The starting design is a helical minibinder of 64 residues, modelled against ribosomal RNA large subunit methyltransferase H from Candidatus Saccharibacteria.

Target sequence: MIRIITVGKKHPPWLEPAIQRYQTRSTAPWDFRWDLVSSSSLKDADARSEESARIMRRLRPDEIVILLDETGQMLRSEDVSQRLEAWFAGGRSVSIIIGGAYGVSPELHSRATEVWSLSRLVFPHQLVRLILAEQLYRAQQIARGSAYHHS

Starting binder sequence: SHSLTPAEKKAYDAMHDVYKELVSKGRTAEAEEVKDAVVDGEYGLPPVQLEQYLKNKLAKVKAQ

The binder lies mainly against target loops. Its L4, in the N-terminal loop, and Y12, in helix 1, rest on target A101 and Y102. Further along helix 1, H16 and Y19 meet the target stretch from S41 to K43, while binder K9 and D13 form salt bridges with target D44 and K43, respectively. From helix 2, K35 and V39 contact target S39, and D40 hydrogen-bonds to the backbone of target K9 and K10 while pairing with R129. Binder E42, in the following loop, pairs with target K10.

All structures and binding effects here are computed rather than measured, and may be mistaken. Each round modifies the best design so far, called the reference, and is compared with it.

Round 1 changes L to M at position 4 and A to L at position 14. Predicted affinity turns out higher, and this variant becomes the reference. Binder M4 covers target A101 and Y102 as the leucine did, and its flexible chain may fit that surface more closely. Position 14, in helix 1, has no lasting target contact with either residue. Binder H2 also comes to rest on target H125, but the contacts do not show which replacement helps.

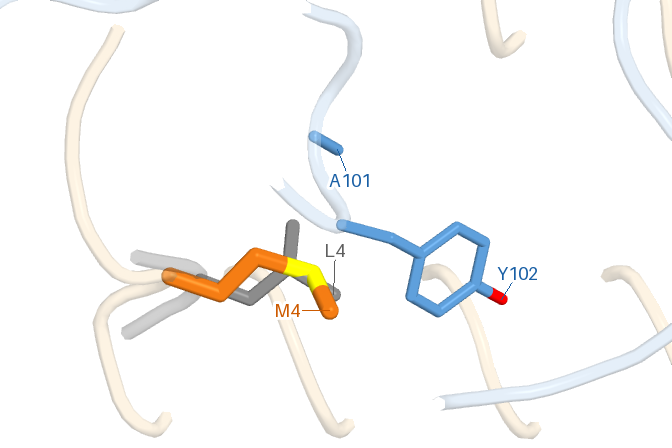
L to M at binder position 4 beside target A101 and Y102, with the old side chain gray, the new one orange and target residues blue. Dashes in these pictures mark polar contacts in a single prediction; the text counts only contacts that most of the models share.

Round 2 changes S to M at position 1, H to R at position 2 and D to E at position 40. The variant is predicted to bind much worse and is dropped. Binder M1 keeps the backbone hydrogen bonds to target L68 and E70 but lacks the serine's bond to D69. Binder R2 lies along target V122 to P124, and E40 preserves the aspartate's hydrogen bonds and salt bridge. Binder V39 leaves target V7, and K35 loses some contact, though nothing clearly accounts for so large a fall.

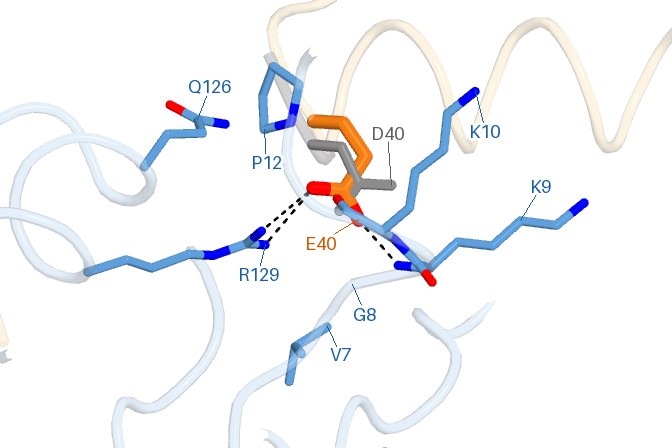
D to E at binder position 40, with target G8, K9, K10 and R129.

Round 3 changes D to N at position 40 and E to A at position 42. Per the model, the pair lowers affinity, so the reference stays. Binder N40 loses the salt bridge to target R129 and the hydrogen bond to the K10 backbone. Binder A42 gives up the salt bridge with target K10 and only grazes P13. Removing negative charge from this basic patch is the likely cost.

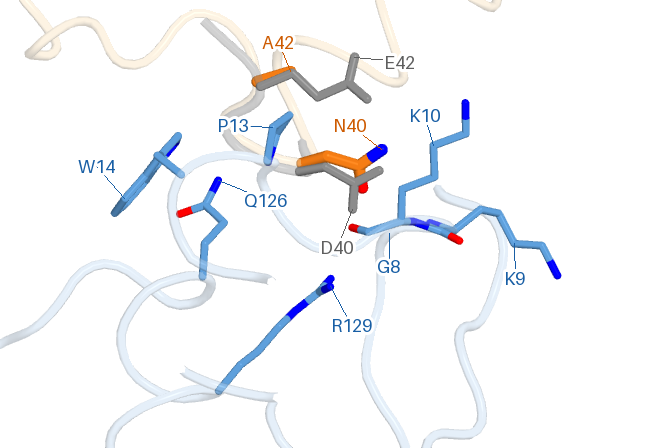
D to N at binder position 40 and E to A at position 42, near target K10, P13 and R129.

Round 4 changes S to D at position 1 and Y to H at position 12. Computed affinity turns out far lower, and neither is kept. Binder D1 loses the serine's hold on target L68, D69 and E70, plausibly because those acidic side chains repel it. Binder S3 also lets go of target E70. The smaller H12 still touches target A101 but no longer covers Y102.

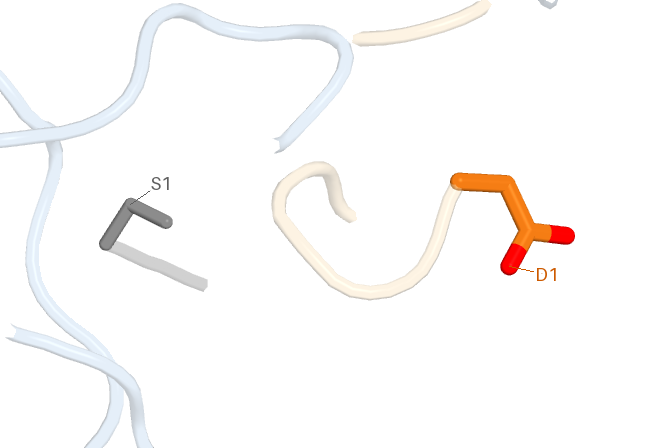
S to D at binder position 1, with the old binder laid onto the new pose and no target residue close enough to draw.

Round 5 changes S to N at position 1 and H to F at position 16. This variant is expected to bind worse and is set aside. Binder N1 merely brushes target D69 and E70, without the serine's hydrogen bonds. Binder F16 sits against target L42 and K43, but its nonpolar ring cannot reproduce the histidine's bonds to the L42 backbone and Y102. Either loss could explain the decline.

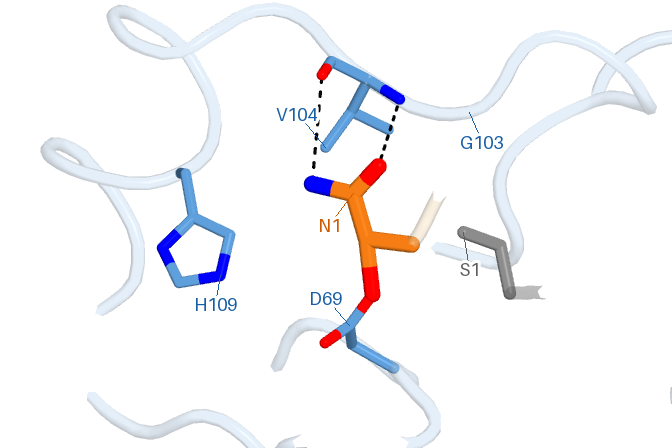
S to N at binder position 1, with the old binder laid onto the new pose, near target D69, G103, V104 and H109.

Round 6 changes S to V at position 1 and Y to F at position 12. In the model, affinity is essentially unaltered, and the reference stands. Binder V1 retains a backbone bond to target E70 and trades the serine's other bonds for packing against H125 and V128. Binder F12 covers target A101 and Y102 just as tyrosine does, suggesting that the ring matters more than the hydroxyl.

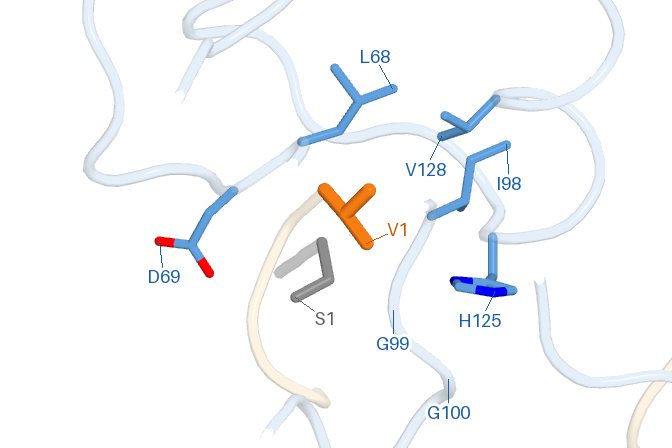
S to V at binder position 1, among target L68, D69, H125 and V128.

Round 7 changes H to R at position 2, M to R at position 15 and D to E at position 40. Modelled affinity comes out higher, and all three are carried forward. Where methionine had no stable contact, binder R15 hydrogen-bonds to the backbone of target S40 and L42, a natural role for a long side chain rich in donors. Binder R2 leaves target H125, lies against E70, V122 and F123, and bonds to the F123 backbone. Binder E40 keeps the links to target K9, K10 and R129. Round 2 shares R2 and E40, so the contrast probably reflects gaining R15, keeping S1, or both.

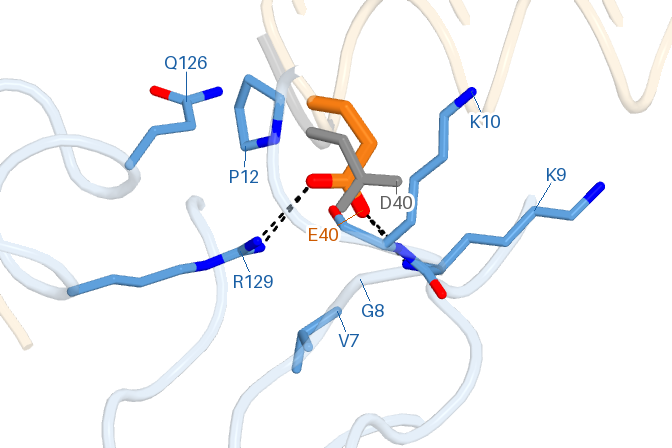
D to E at binder position 40, alongside target G8, K9, K10 and R129.

Round 8 changes M to D at position 4, Y to I at position 12 and V to S at position 39. The variant is predicted to bind far worse and is discarded. The model cannot place it reliably, so its contacts are unknown. In the reference, binder M4 and Y12 cover target A101 and Y102, and V39 rests on S39. Introducing a charge, removing a ring and making V39 polar may each weaken that packing.

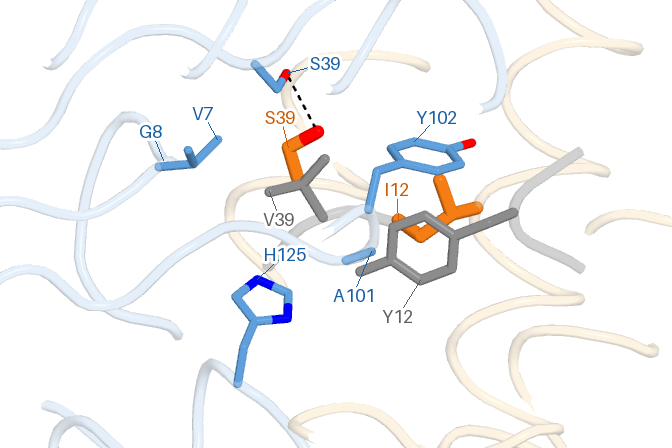
V to S at binder position 39 and Y to I at position 12, with target V7, S39, A101 and Y102.

Round 9 changes R to V at position 2 and R to I at position 15. According to the model, affinity drops sharply, and both arginines stay. Binder V2 touches target H125 in place of E70, V122 and F123, and neighbouring S1 loses its backbone bonds. Binder I15 makes no lasting contact. Neither new side chain can donate hydrogen bonds, which likely loosens both sites.

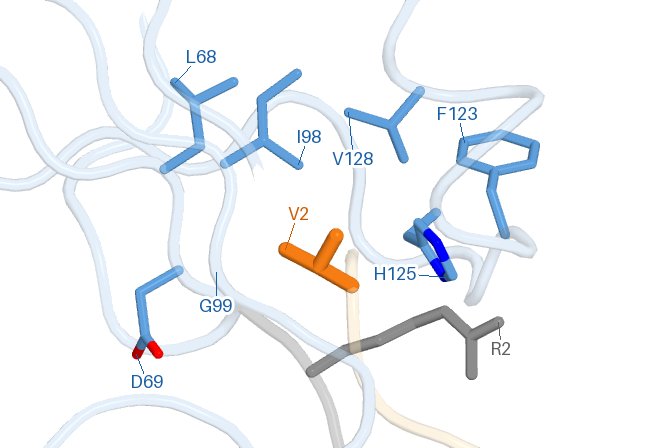
R to V at binder position 2, near target L68, F123, H125 and V128.

Round 10 changes R to K at position 15 and D to T at position 36. Predicted affinity turns out much lower, leaving the reference in place. No dependable pose emerges. Lysine keeps the charge but may not span the target S40 and L42 backbone as arginine does. Threonine, in helix 2, cannot form the salt bridge that binder D36 makes with target K9, so either replacement could be responsible.

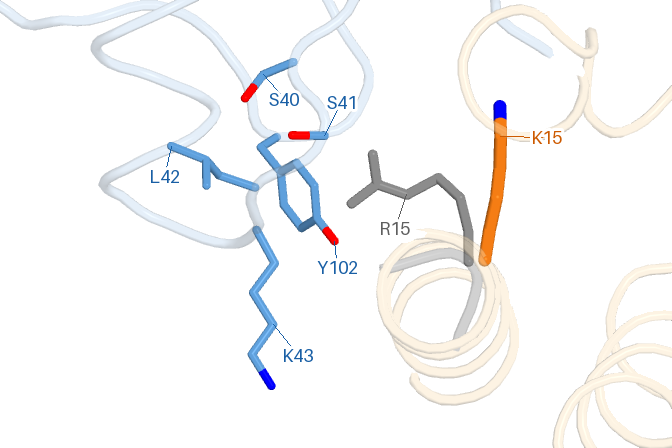
R to K at binder position 15, with the variant laid onto the earlier design's pose, beside target S40 to K43 and Y102.

Round 11 changes Y to A at position 19 and E to N at position 40. The variant is expected to bind much more weakly and is not retained. Its placement is uncertain. Alanine removes the binder ring that lies on target S41, and asparagine removes the charge that pairs with target R129. As in round 3, a neutral position 40 accompanies a decline, though again with another replacement.

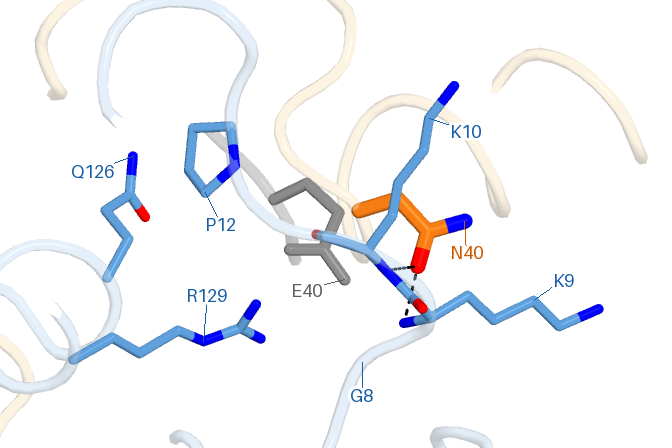
E to N at binder position 40, near target K9, K10 and R129.

Round 12 changes R to E at position 2 and K to I at position 35. Per the model, these greatly reduce affinity, and the reference holds. Binder E2 shifts to target Y102, perhaps repelled by E70, and binder S1 loses its backbone pairing with target L68 and E70. Binder I35 still touches target S41 but lacks the amine that bonded to the S39 backbone.

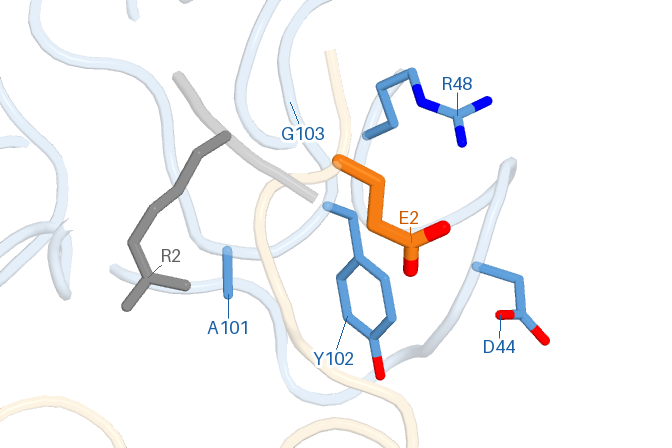
R to E at binder position 2, with the old binder laid onto the new pose, near target D44, R48 and Y102.

Round 13 changes V to I at position 39 and E to L at position 42. Computed affinity ends up far lower, and the variant is dropped. Binder I39 keeps the valine's contacts with target S39 and Q126. Binder L42 rests on target P12 but forfeits the salt bridge to K10. That lost charge pair is the more visible cause, although crowding by the larger isoleucine remains possible.

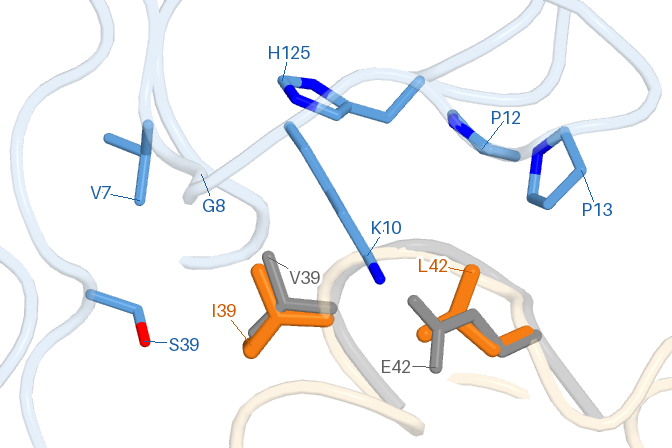
V to I at binder position 39 and E to L at position 42, with target K10, P12 and S39.

Round 14 changes R to A at position 15 and H to Q at position 16. The variant is predicted to bind far less well, so neither is adopted. The model settles on no trustworthy pose. Alanine cannot make the arginine's bonds to the target S40 and L42 backbone. Glutamine might not reproduce the histidine's fit against target S41 to K43, but its effect cannot be separated.

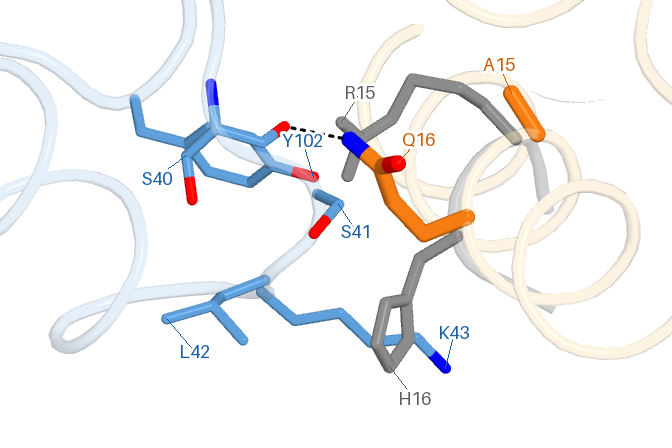
H to Q at binder position 16 and R to A at position 15, beside target S40 to K43 and Y102.

Round 15 changes S to Q at position 3 and V to A at position 39. In the model, affinity falls steeply, and the reference is unchanged. Binder Q3 loses the serine's hydrogen bonds to target E70, and binder S1 loses its backbone pairing too. Binder A39 scarcely reaches target S39 and Q126. A short hydroxyl side chain seems to help seat the N-terminal loop, while alanine appears too small for the valine's place.

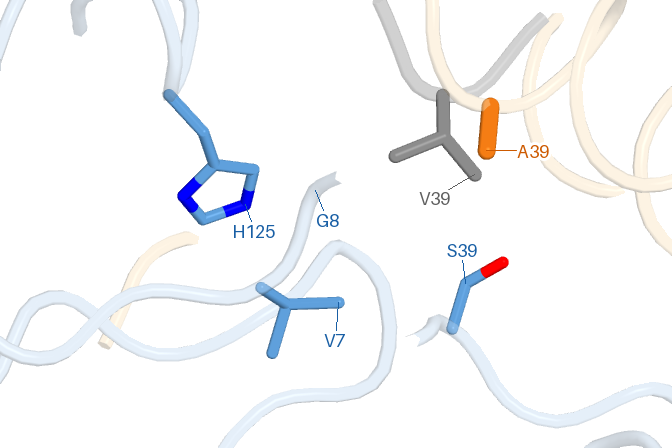
V to A at binder position 39, near target V7, G8, S39 and H125.

Round 16 changes D to E at position 13, Y to D at position 19 and E to V at position 42. Predicted affinity turns out much lower, and none is kept. No reliable pose is available. In the reference, binder D13 hydrogen-bonds to target Y102 near acidic D44, where a longer acid might add repulsion. The other replacements remove the ring on target S41 and the charge paired with target K10.

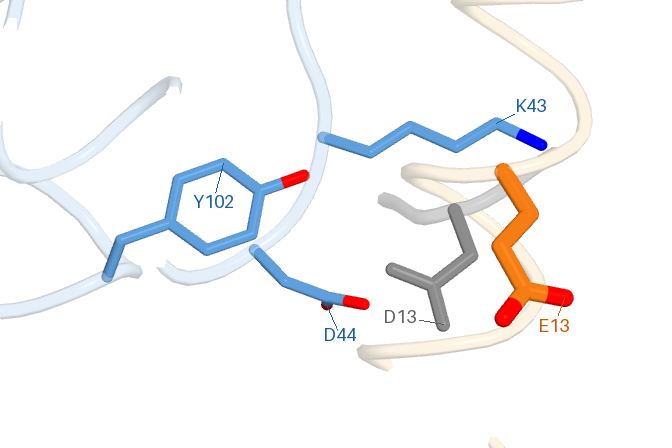
D to E at binder position 13, with target K43, D44 and Y102.

Round 17 changes H to S at position 16 and K to A at position 60. The variant is predicted to bind better and becomes the reference. Binder S16 keeps the histidine's hydrogen bond to the target S41 backbone and its contact with K43, while giving up packing on L42. Binder D17 gains a salt bridge with target K43, perhaps because the smaller neighbour leaves room. Position 60, in helix 3, has no stable target contact before or after, but an indirect contribution cannot be excluded.

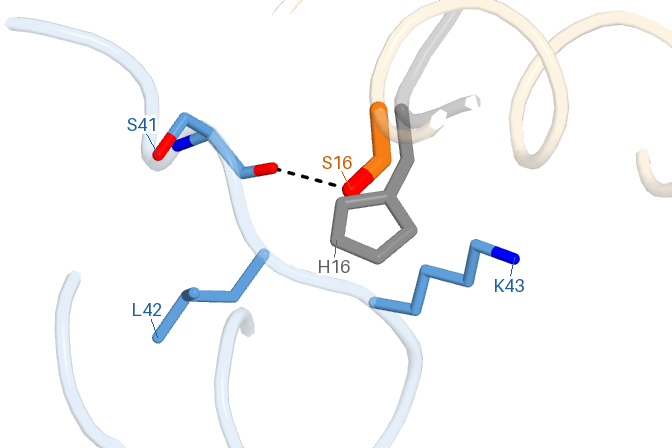
H to S at binder position 16, beside target S41, L42 and K43.

The round 17 design is the best overall, with a confidently modelled interface and predicted binding far better than the start. It carries the replacements from rounds 1, 7 and 17: R2, M4, L14, R15, S16, E40 and A60.

Final binder sequence: SRSMTPAEKKAYDLRSDVYKELVSKGRTAEAEEVKDAVVEGEYGLPPVQLEQYLKNKLAAVKAQ

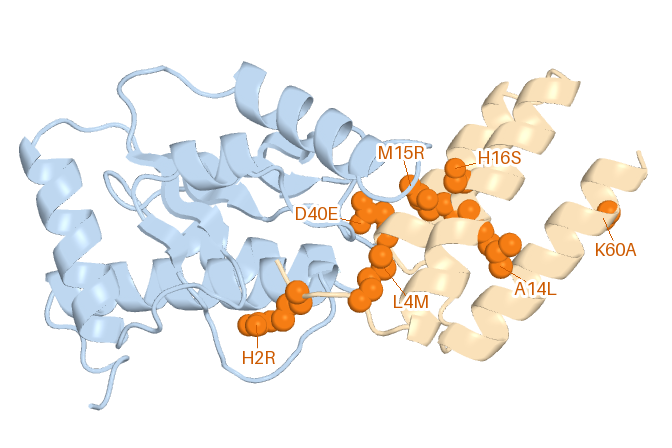
The whole final complex, with the target pale blue, the binder pale orange and side chains that differ from the start as orange spheres.

The predictions favor a binder that hydrogen-bonds to the backbone of this target's loops and complements their charges, although no replacement is tested alone. At the binder's N-terminus, they favor S1, R2 and S3 against target L68 to E70 and V122, with valine apparently tolerated at position 1. Target A101 and Y102 suit a nonpolar residue such as methionine at binder position 4 and tyrosine or phenylalanine at 12. The target loop from S39 to K43 suits binder arginine at 15, a small polar residue at 16, tyrosine at 19, lysine at 35 and valine at 39. Acidic residues at binder positions 17, 36, 40 and 42 meet target K43, K9, R129 and K10, respectively.

The predictions argue against acids at binder positions 1 and 2, against giving up R15, V39 or the aromatic rings at 12 and 19, and against neutralizing the acids at 36, 40 and 42.